# Reading a minibinder interface on NinB

The surface of NinB covered here was mostly helical, with aromatic and aliphatic side chains bordered by charged ones. A 74-residue minibinder lay across it, mainly through its second and third helices and its C-terminal loop.

NinB sequence: MTQRIIDNEMVLQAVIGDLRQMFAESKYLRMTVKSGRTRSVDQNAISHAWYGQIARELREDDELGWKCYCKLHHGVPILRAEDDDFRGSYDAAIKGLTYEQKLKVMRLLPVSSLMTKAQLSKYLEAVQADFVGRGVMLSFPEAA

Starting binder sequence: SERARLLREIRRHAARLLLAPGMASSARAAFFLDNFRAIAAYVKLVDDIDGGPSPTARRHERRPEELGFRPDLF

This is the structural model for those sequences.
Amino acid sequence: MTQRIIDNEMVLQAVIGDLRQMFAESKYLRMTVKSGRTRSVDQNAISHAWYGQIARELREDDELGWKCYCKLHHGVPILRAEDDDFRGSYDAAIKGLTYEQKLKVMRLLPVSSLMTKAQLSKYLEAVQADFVGRGVMLSFPEAA
Amino acid sequence: SERARLLREIRRHAARLLLAPGMASSARAAFFLDNFRAIAAYVKLVDDIDGGPSPTARRHERRPEELGFRPDLF
Repeated sequence: MTQRIIDNEMVLQAVIGDLRQMFAESKYLRMTVKSGRTRSVDQNAISHAWYGQIARELREDDELGWKCYCKLHHGVPILRAEDDDFRGSYDAAIKGLTYEQKLKVMRLLPVSSLMTKAQLSKYLEAVQADFVGRGVMLSFPEAA
Repeated sequence: SERARLLREIRRHAARLLLAPGMASSARAAFFLDNFRAIAAYVKLVDDIDGGPSPTARRHERRPEELGFRPDLF
């Protein structure tokens, strides 16, 4: 039994193509479609896998560099919006730094470890949207 | 050295963050501020010694504004 997670337009098109091929081969398919995210996904493992994939496919930076980019562009805005303690401290100590200094800060700043499950889900969706838009087909793994 | 002192302080704060679930809000905020200030001080010191942006920053082809990101958010 094969499961696919469809969470963006490019993955949707790939699944449509796969379905057409499967039908041509089998002439009869049984399919179940459920909306919503799976509940058993290890969010930290997903993010780690995605940084590696981004680094392999874009090649402009290594895995650490892309992790820092994602933390800054997609993680910090979520925490600043939703965590008053984080926002106050970040804005006092970090926000006034240059963009390049902020990227260096991301090497040391806790971001995902400070997130709730819901916040980390939002983070992963934002990362996915950014990089799918650049042609890196990030996907959520199927539940085992 | 000052660099070494800051790194020890950053590591000490990070270890305390991992051990502090359920801290009172005022303690949590002070703890973040101490940690974030140590990180900022370290990064400024490294920039003074190295004289420039990190290699990671120089590898990006476009500034955030050119990509449509809202830099006021981070």

All structures and binding outcomes here were computed, so experiments might tell a different story. Each variant added one mutation to the template, meaning the best design up to that point.

## 1. I39->E

With I39->E, the design was expected to be a far weaker binder, and the template stayed unchanged. I39, on binder helix 2, had rested against NinB's V105, L108 and L109. The glutamate variant could not be placed reliably on the target. The likely difficulty was burying a carboxylate among aliphatic side chains that offered nothing to replace its water.

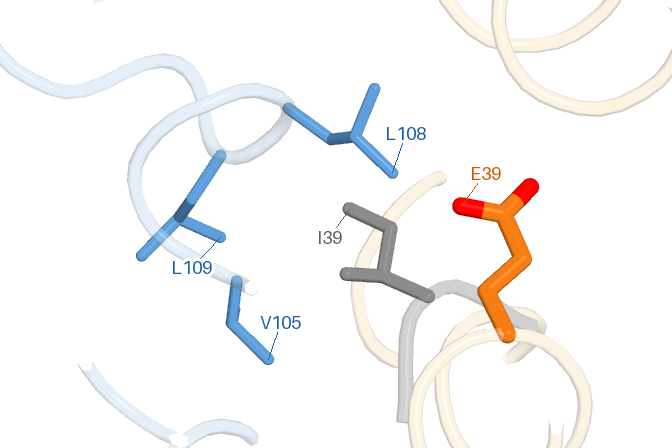
I39->E beside NinB's V105, L108 and L109, with the old side chain gray, the new one orange and target residues blue. Here and below, any dashes link polar atoms that lie close in one sampled model; the text goes by what most predictions agree on, which may be fewer bonds.

## 2. F32->G

F32->G was expected to make a weaker binder and was dropped. The phenylalanine, also on helix 2, had covered NinB's D85, F86 and L114, whereas glycine only grazed the target's S89. Binder R28 and F31 picked up some packing, but R28 lost its salt bridges to NinB's D83 and D85. Removing the side chain probably left a gap, and glycine may also have loosened the helix.

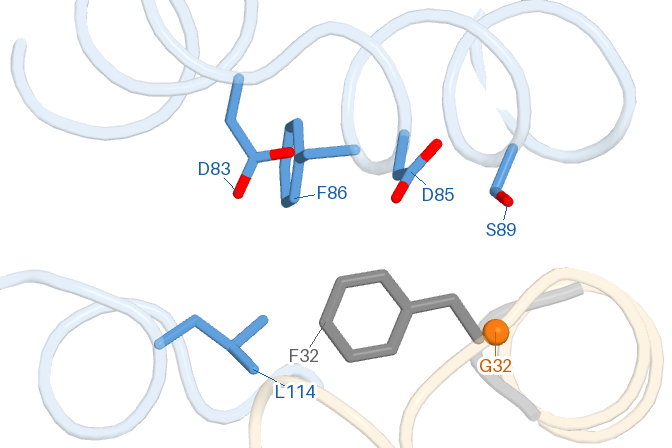
F32->G with NinB's D83, D85, F86, S89 and L114.

## 3. L73->P

The L73->P variant was expected to bind about as well as the template, which was retained. In the binder's terminal loop, proline lay against NinB's P77 and kept the backbone hydrogen bond to its R80, just as leucine had. Preserving those interactions may explain the tolerance, despite some lost packing along binder helix 3.

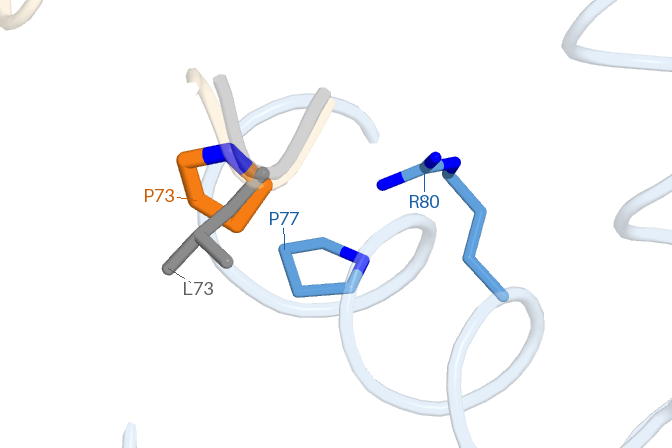
L73->P next to NinB's P77 and R80.

## 4. H60->Y

H60->Y left expected binding essentially unchanged and was not adopted. On binder helix 3, histidine had touched NinB's W66 and Y69. Tyrosine instead met the target's Y69 and Y99 and hydrogen-bonded to its R134. Binder R59 gained a salt bridge to NinB's E60 but also approached the like-charged R134, so gains and costs plausibly cancelled.

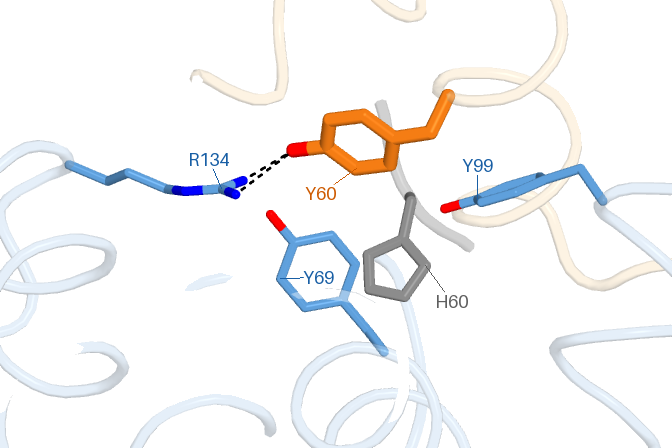
H60->Y with NinB's Y69, Y99 and R134, the old binder superimposed on the new pose.

## 5. L33->E

After L33->E, the design was expected to be neither a stronger nor a weaker binder, so leucine stayed. This helix 2 position lost its packing against NinB's S89 but kept its backbone hydrogen bond to that serine. A main-chain bond needs no particular side chain, which may be why a charge was acceptable here.

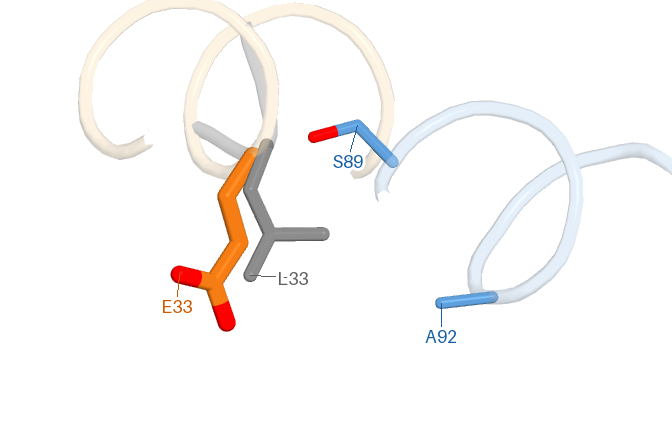
L33->E near NinB's S89 and A92.

## 6. R37->Y

A much weaker binder was expected from R37->Y, and it was set aside. The arginine on helix 2 had only brushed NinB's A93, yet the tyrosine variant had no dependable binding pose. So marginal a contact did not explain so large an effect.

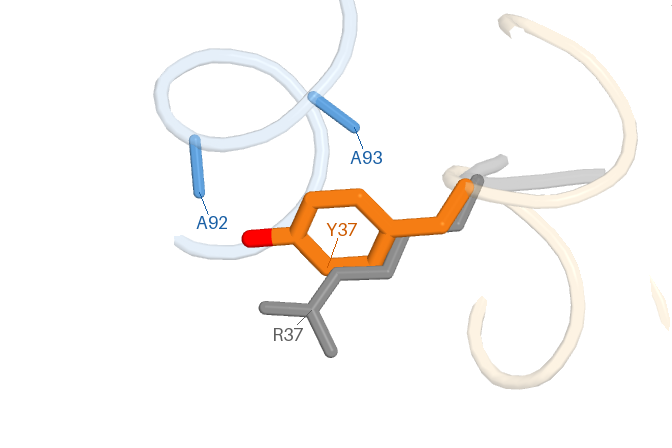
R37->Y alongside NinB's A92 and A93.

## 7. F36->Q

The F36->Q variant was expected to be a far weaker binder and was not kept. From the middle of helix 2, F36 had reached NinB's F86, S89, Y90, I94, L109 and P110. With glutamine, the binder's placement became uncertain. A polar amide presumably could neither fill this largely hydrophobic site as the ring had nor satisfy its own hydrogen bonds there.

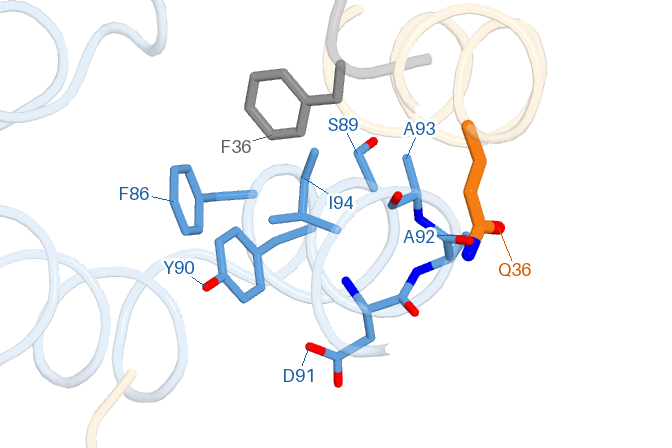
F36->Q laid onto the earlier design's pose, with NinB residues including F86, S89, Y90 and I94.

## 8. P64->S

P64->S was expected to give a stronger binder, and this variant became the template. Proline on helix 3 had leaned on NinB's H73, which serine hardly reached. Elsewhere, binder R28 and F69 gained packing against the target's D85 and D130 respectively, while binder F74 lost a backbone hydrogen bond to NinB's K95. Since the direct contact diminished, the benefit may have come from relieving proline's constraint on the helix.

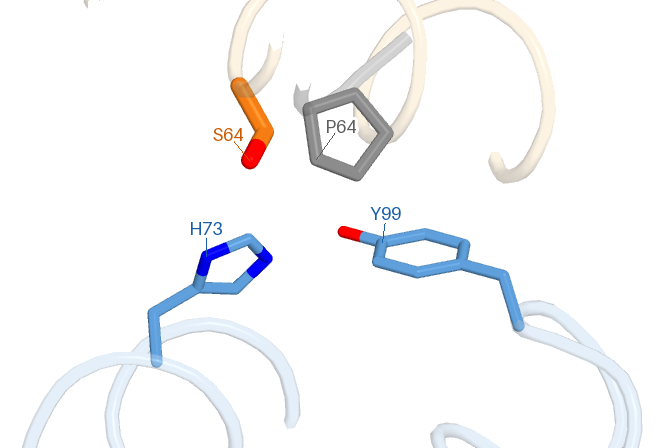
P64->S with NinB's H73 and Y99.

## 9. R37->P

Introducing R37->P was expected to produce a weaker binder, so arginine remained. Proline sat more closely against NinB's A93 than arginine had, but binder R28 lost its salt bridges to the target's D83 and D85. Lacking an amide hydrogen, proline may have distorted helix 2. That would not account for the tyrosine result, so arginine may also have had a role that the interface contacts did not reveal.

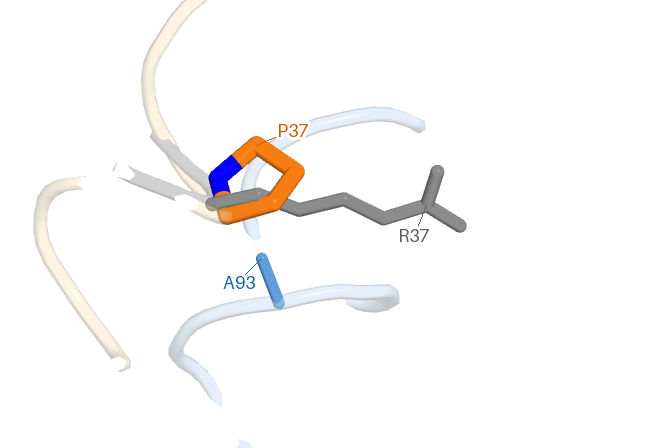
R37->P beside NinB's A93.

## 10. H60->Y

On the template carrying S64, H60->Y was expected to yield a weaker binder and was rejected. Here histidine hydrogen-bonded to NinB's D61 and nestled against its W66, Y69 and Y99, while tyrosine kept only the Y99 contact. The same mutation had been neutral earlier. The difference probably arose because histidine now had more to lose, and tyrosine found no compensating bond to the target's R134.

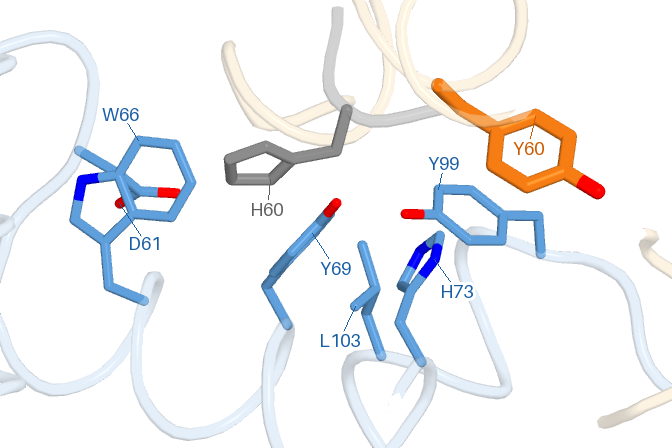
H60->Y among NinB's D61, W66, Y69, H73, Y99 and L103.

## 11. A14->E

Expected binding was much the same with A14->E, and the template stood. Alanine on helix 1 had touched NinB's L108, whereas glutamate made no consistent target contact. Binder S54 meanwhile gained packing against NinB's E100. The alanine contact appeared dispensable, perhaps because a longer side chain could turn toward solvent.

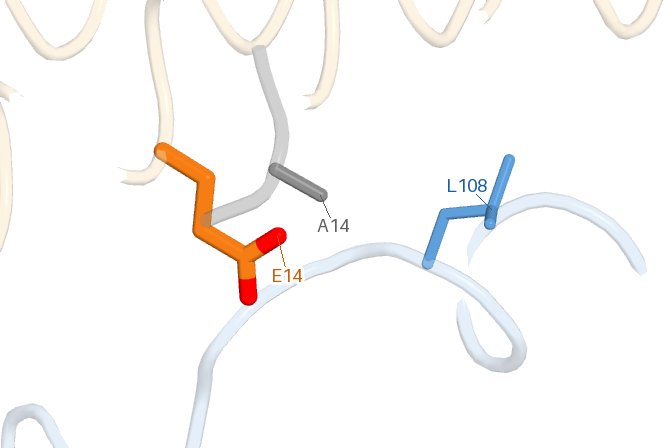
A14->E near NinB's L108.

## 12. F32->M

The F32->M variant was expected to be a stronger binder and took over as the template. Methionine kept the contacts with NinB's D85 and F86 but gave up its L114, which binder L18 now covered. Binder R11 and A40 also gained packing against the target's L108 and L97 respectively, although some polar links to NinB's D83 and S89 disappeared. A flexible hydrophobic chain may have filled the space glycine had left empty while letting helices 1 and 2 settle more favorably.

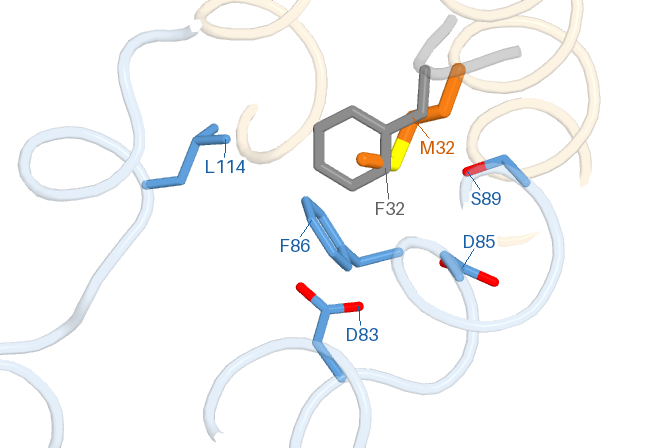
F32->M with NinB's D83, D85, F86, S89 and L114.

## 13. L33->N

L33->N was expected to give an equally strong binder, roughly speaking, and was not carried forward. Leucine's packing against NinB's S89 gave way to a backbone hydrogen bond. Binder A29 also bonded to that serine through its backbone, and binder A40 met the target's A93. These gains seemed to offset whatever leucine had contributed.

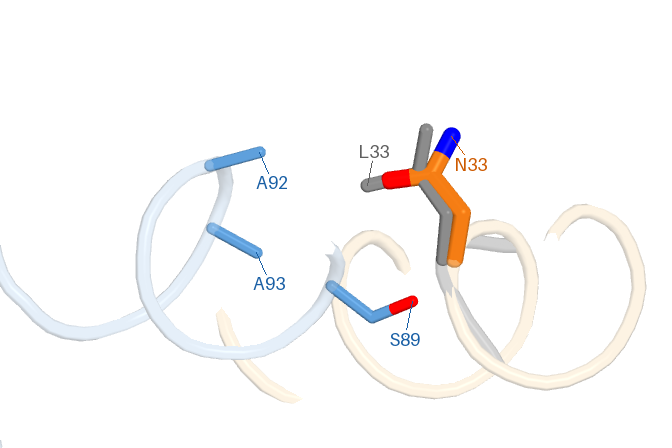
L33->N beside NinB's S89, A92 and A93.

## 14. L33->H

With L33->H, expected binding stayed level, and the template kept leucine. Histidine likewise traded packing against NinB's S89 for a backbone hydrogen bond, while binder R63 lost a salt bridge to the target's E60. An acid, an amide and an imidazole had now all been tolerated, suggesting that this side chain mattered little.

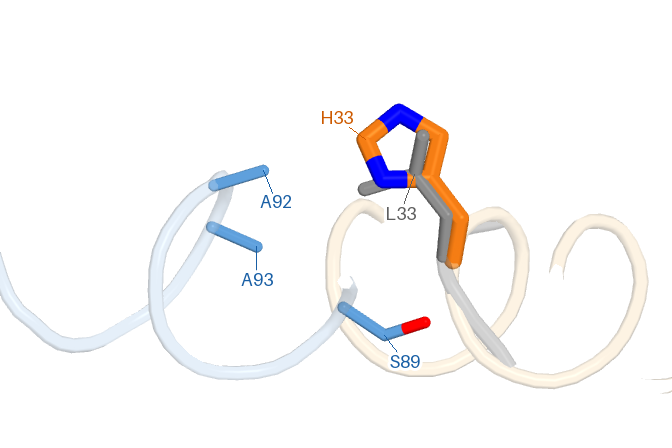
L33->H beside NinB's S89, A92 and A93.

## 15. M32->L

A weaker binder was expected from M32->L, so methionine stayed. Leucine touched NinB's D85 and L114 but no longer its F86. Polar links to the target's D83 and S89 returned, yet on helix 1, binder I10 and R11 lost NinB's L108, and binder L18 lost its P110. Hydrophobicity alone was apparently insufficient, and branched leucine may have fitted less well than slender methionine.

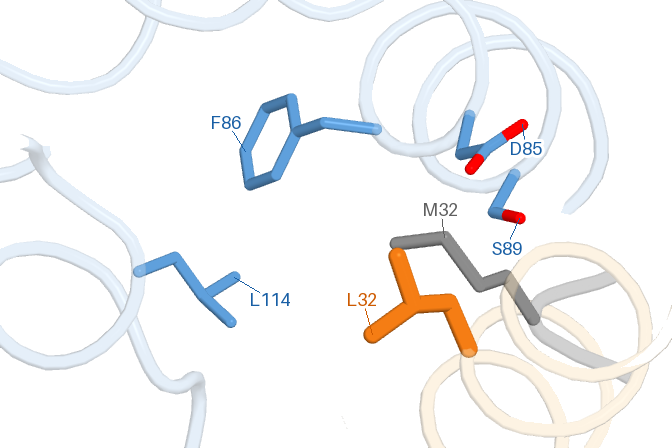
M32->L with NinB's D85, F86, S89 and L114.

## 16. D47->S

D47->S was expected to make a stronger binder and was adopted. Near the end of helix 2, aspartate had formed a salt bridge with NinB's K104 and a hydrogen bond with its Q101, but sat close to the target's negatively charged E100. Serine hydrogen-bonded to that glutamate while lying against Q101 and K104. Replacing repulsion with a hydrogen bond probably outweighed losing the salt bridge.

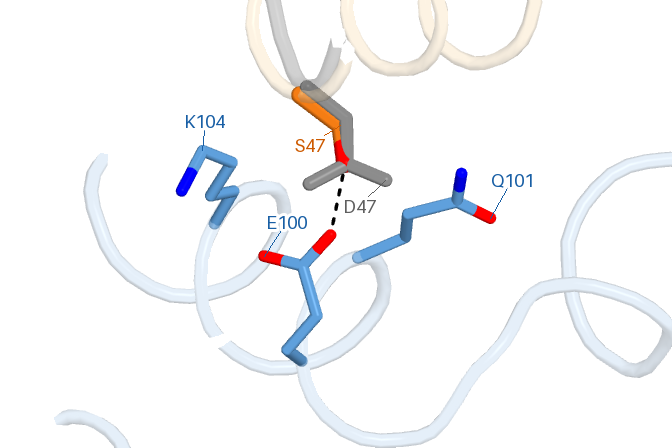
D47->S among NinB's E100, Q101 and K104.

## The resulting design and what NinB favored

The best design overall carried F32->M/D47->S/P64->S. It was expected to be a far stronger binder than the starting design, and its interface was modelled with confidence.

Final binder sequence: SERARLLREIRRHAARLLLAPGMASSARAAFMLDNFRAIAAYVKLVSDIDGGPSPTARRHERRSEELGFRPDLF

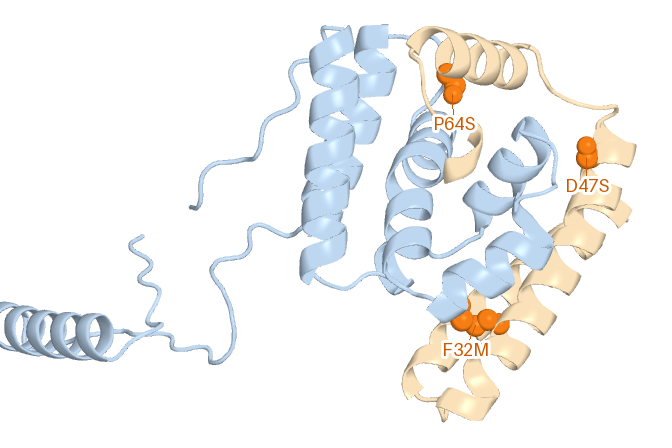
The whole final complex, with NinB pale blue, the binder pale orange and the side chains of F32->M/D47->S/P64->S as orange spheres.

The predictions favored a hydrophobic face on binder helix 2, with phenylalanine at 36 against NinB's F86, Y90 and I94, isoleucine at 39 against its V105, and methionine at 32 against its D85 and F86. Beside the target's E100, they preferred a small neutral hydrogen-bond donor at binder position 47. On helix 3, they favored serine over proline at 64 and, with that serine present, histidine over tyrosine at 60. Binder F74 also made extensive contacts, though its importance went untested.

Binder positions 14, 33 and 73 tolerated the substitutions tried. The predictions argued against a charge at 39, a polar amide at 36, glycine or leucine at 32, an acid at 47, and tyrosine or proline in place of R37, however little that arginine appeared to touch NinB.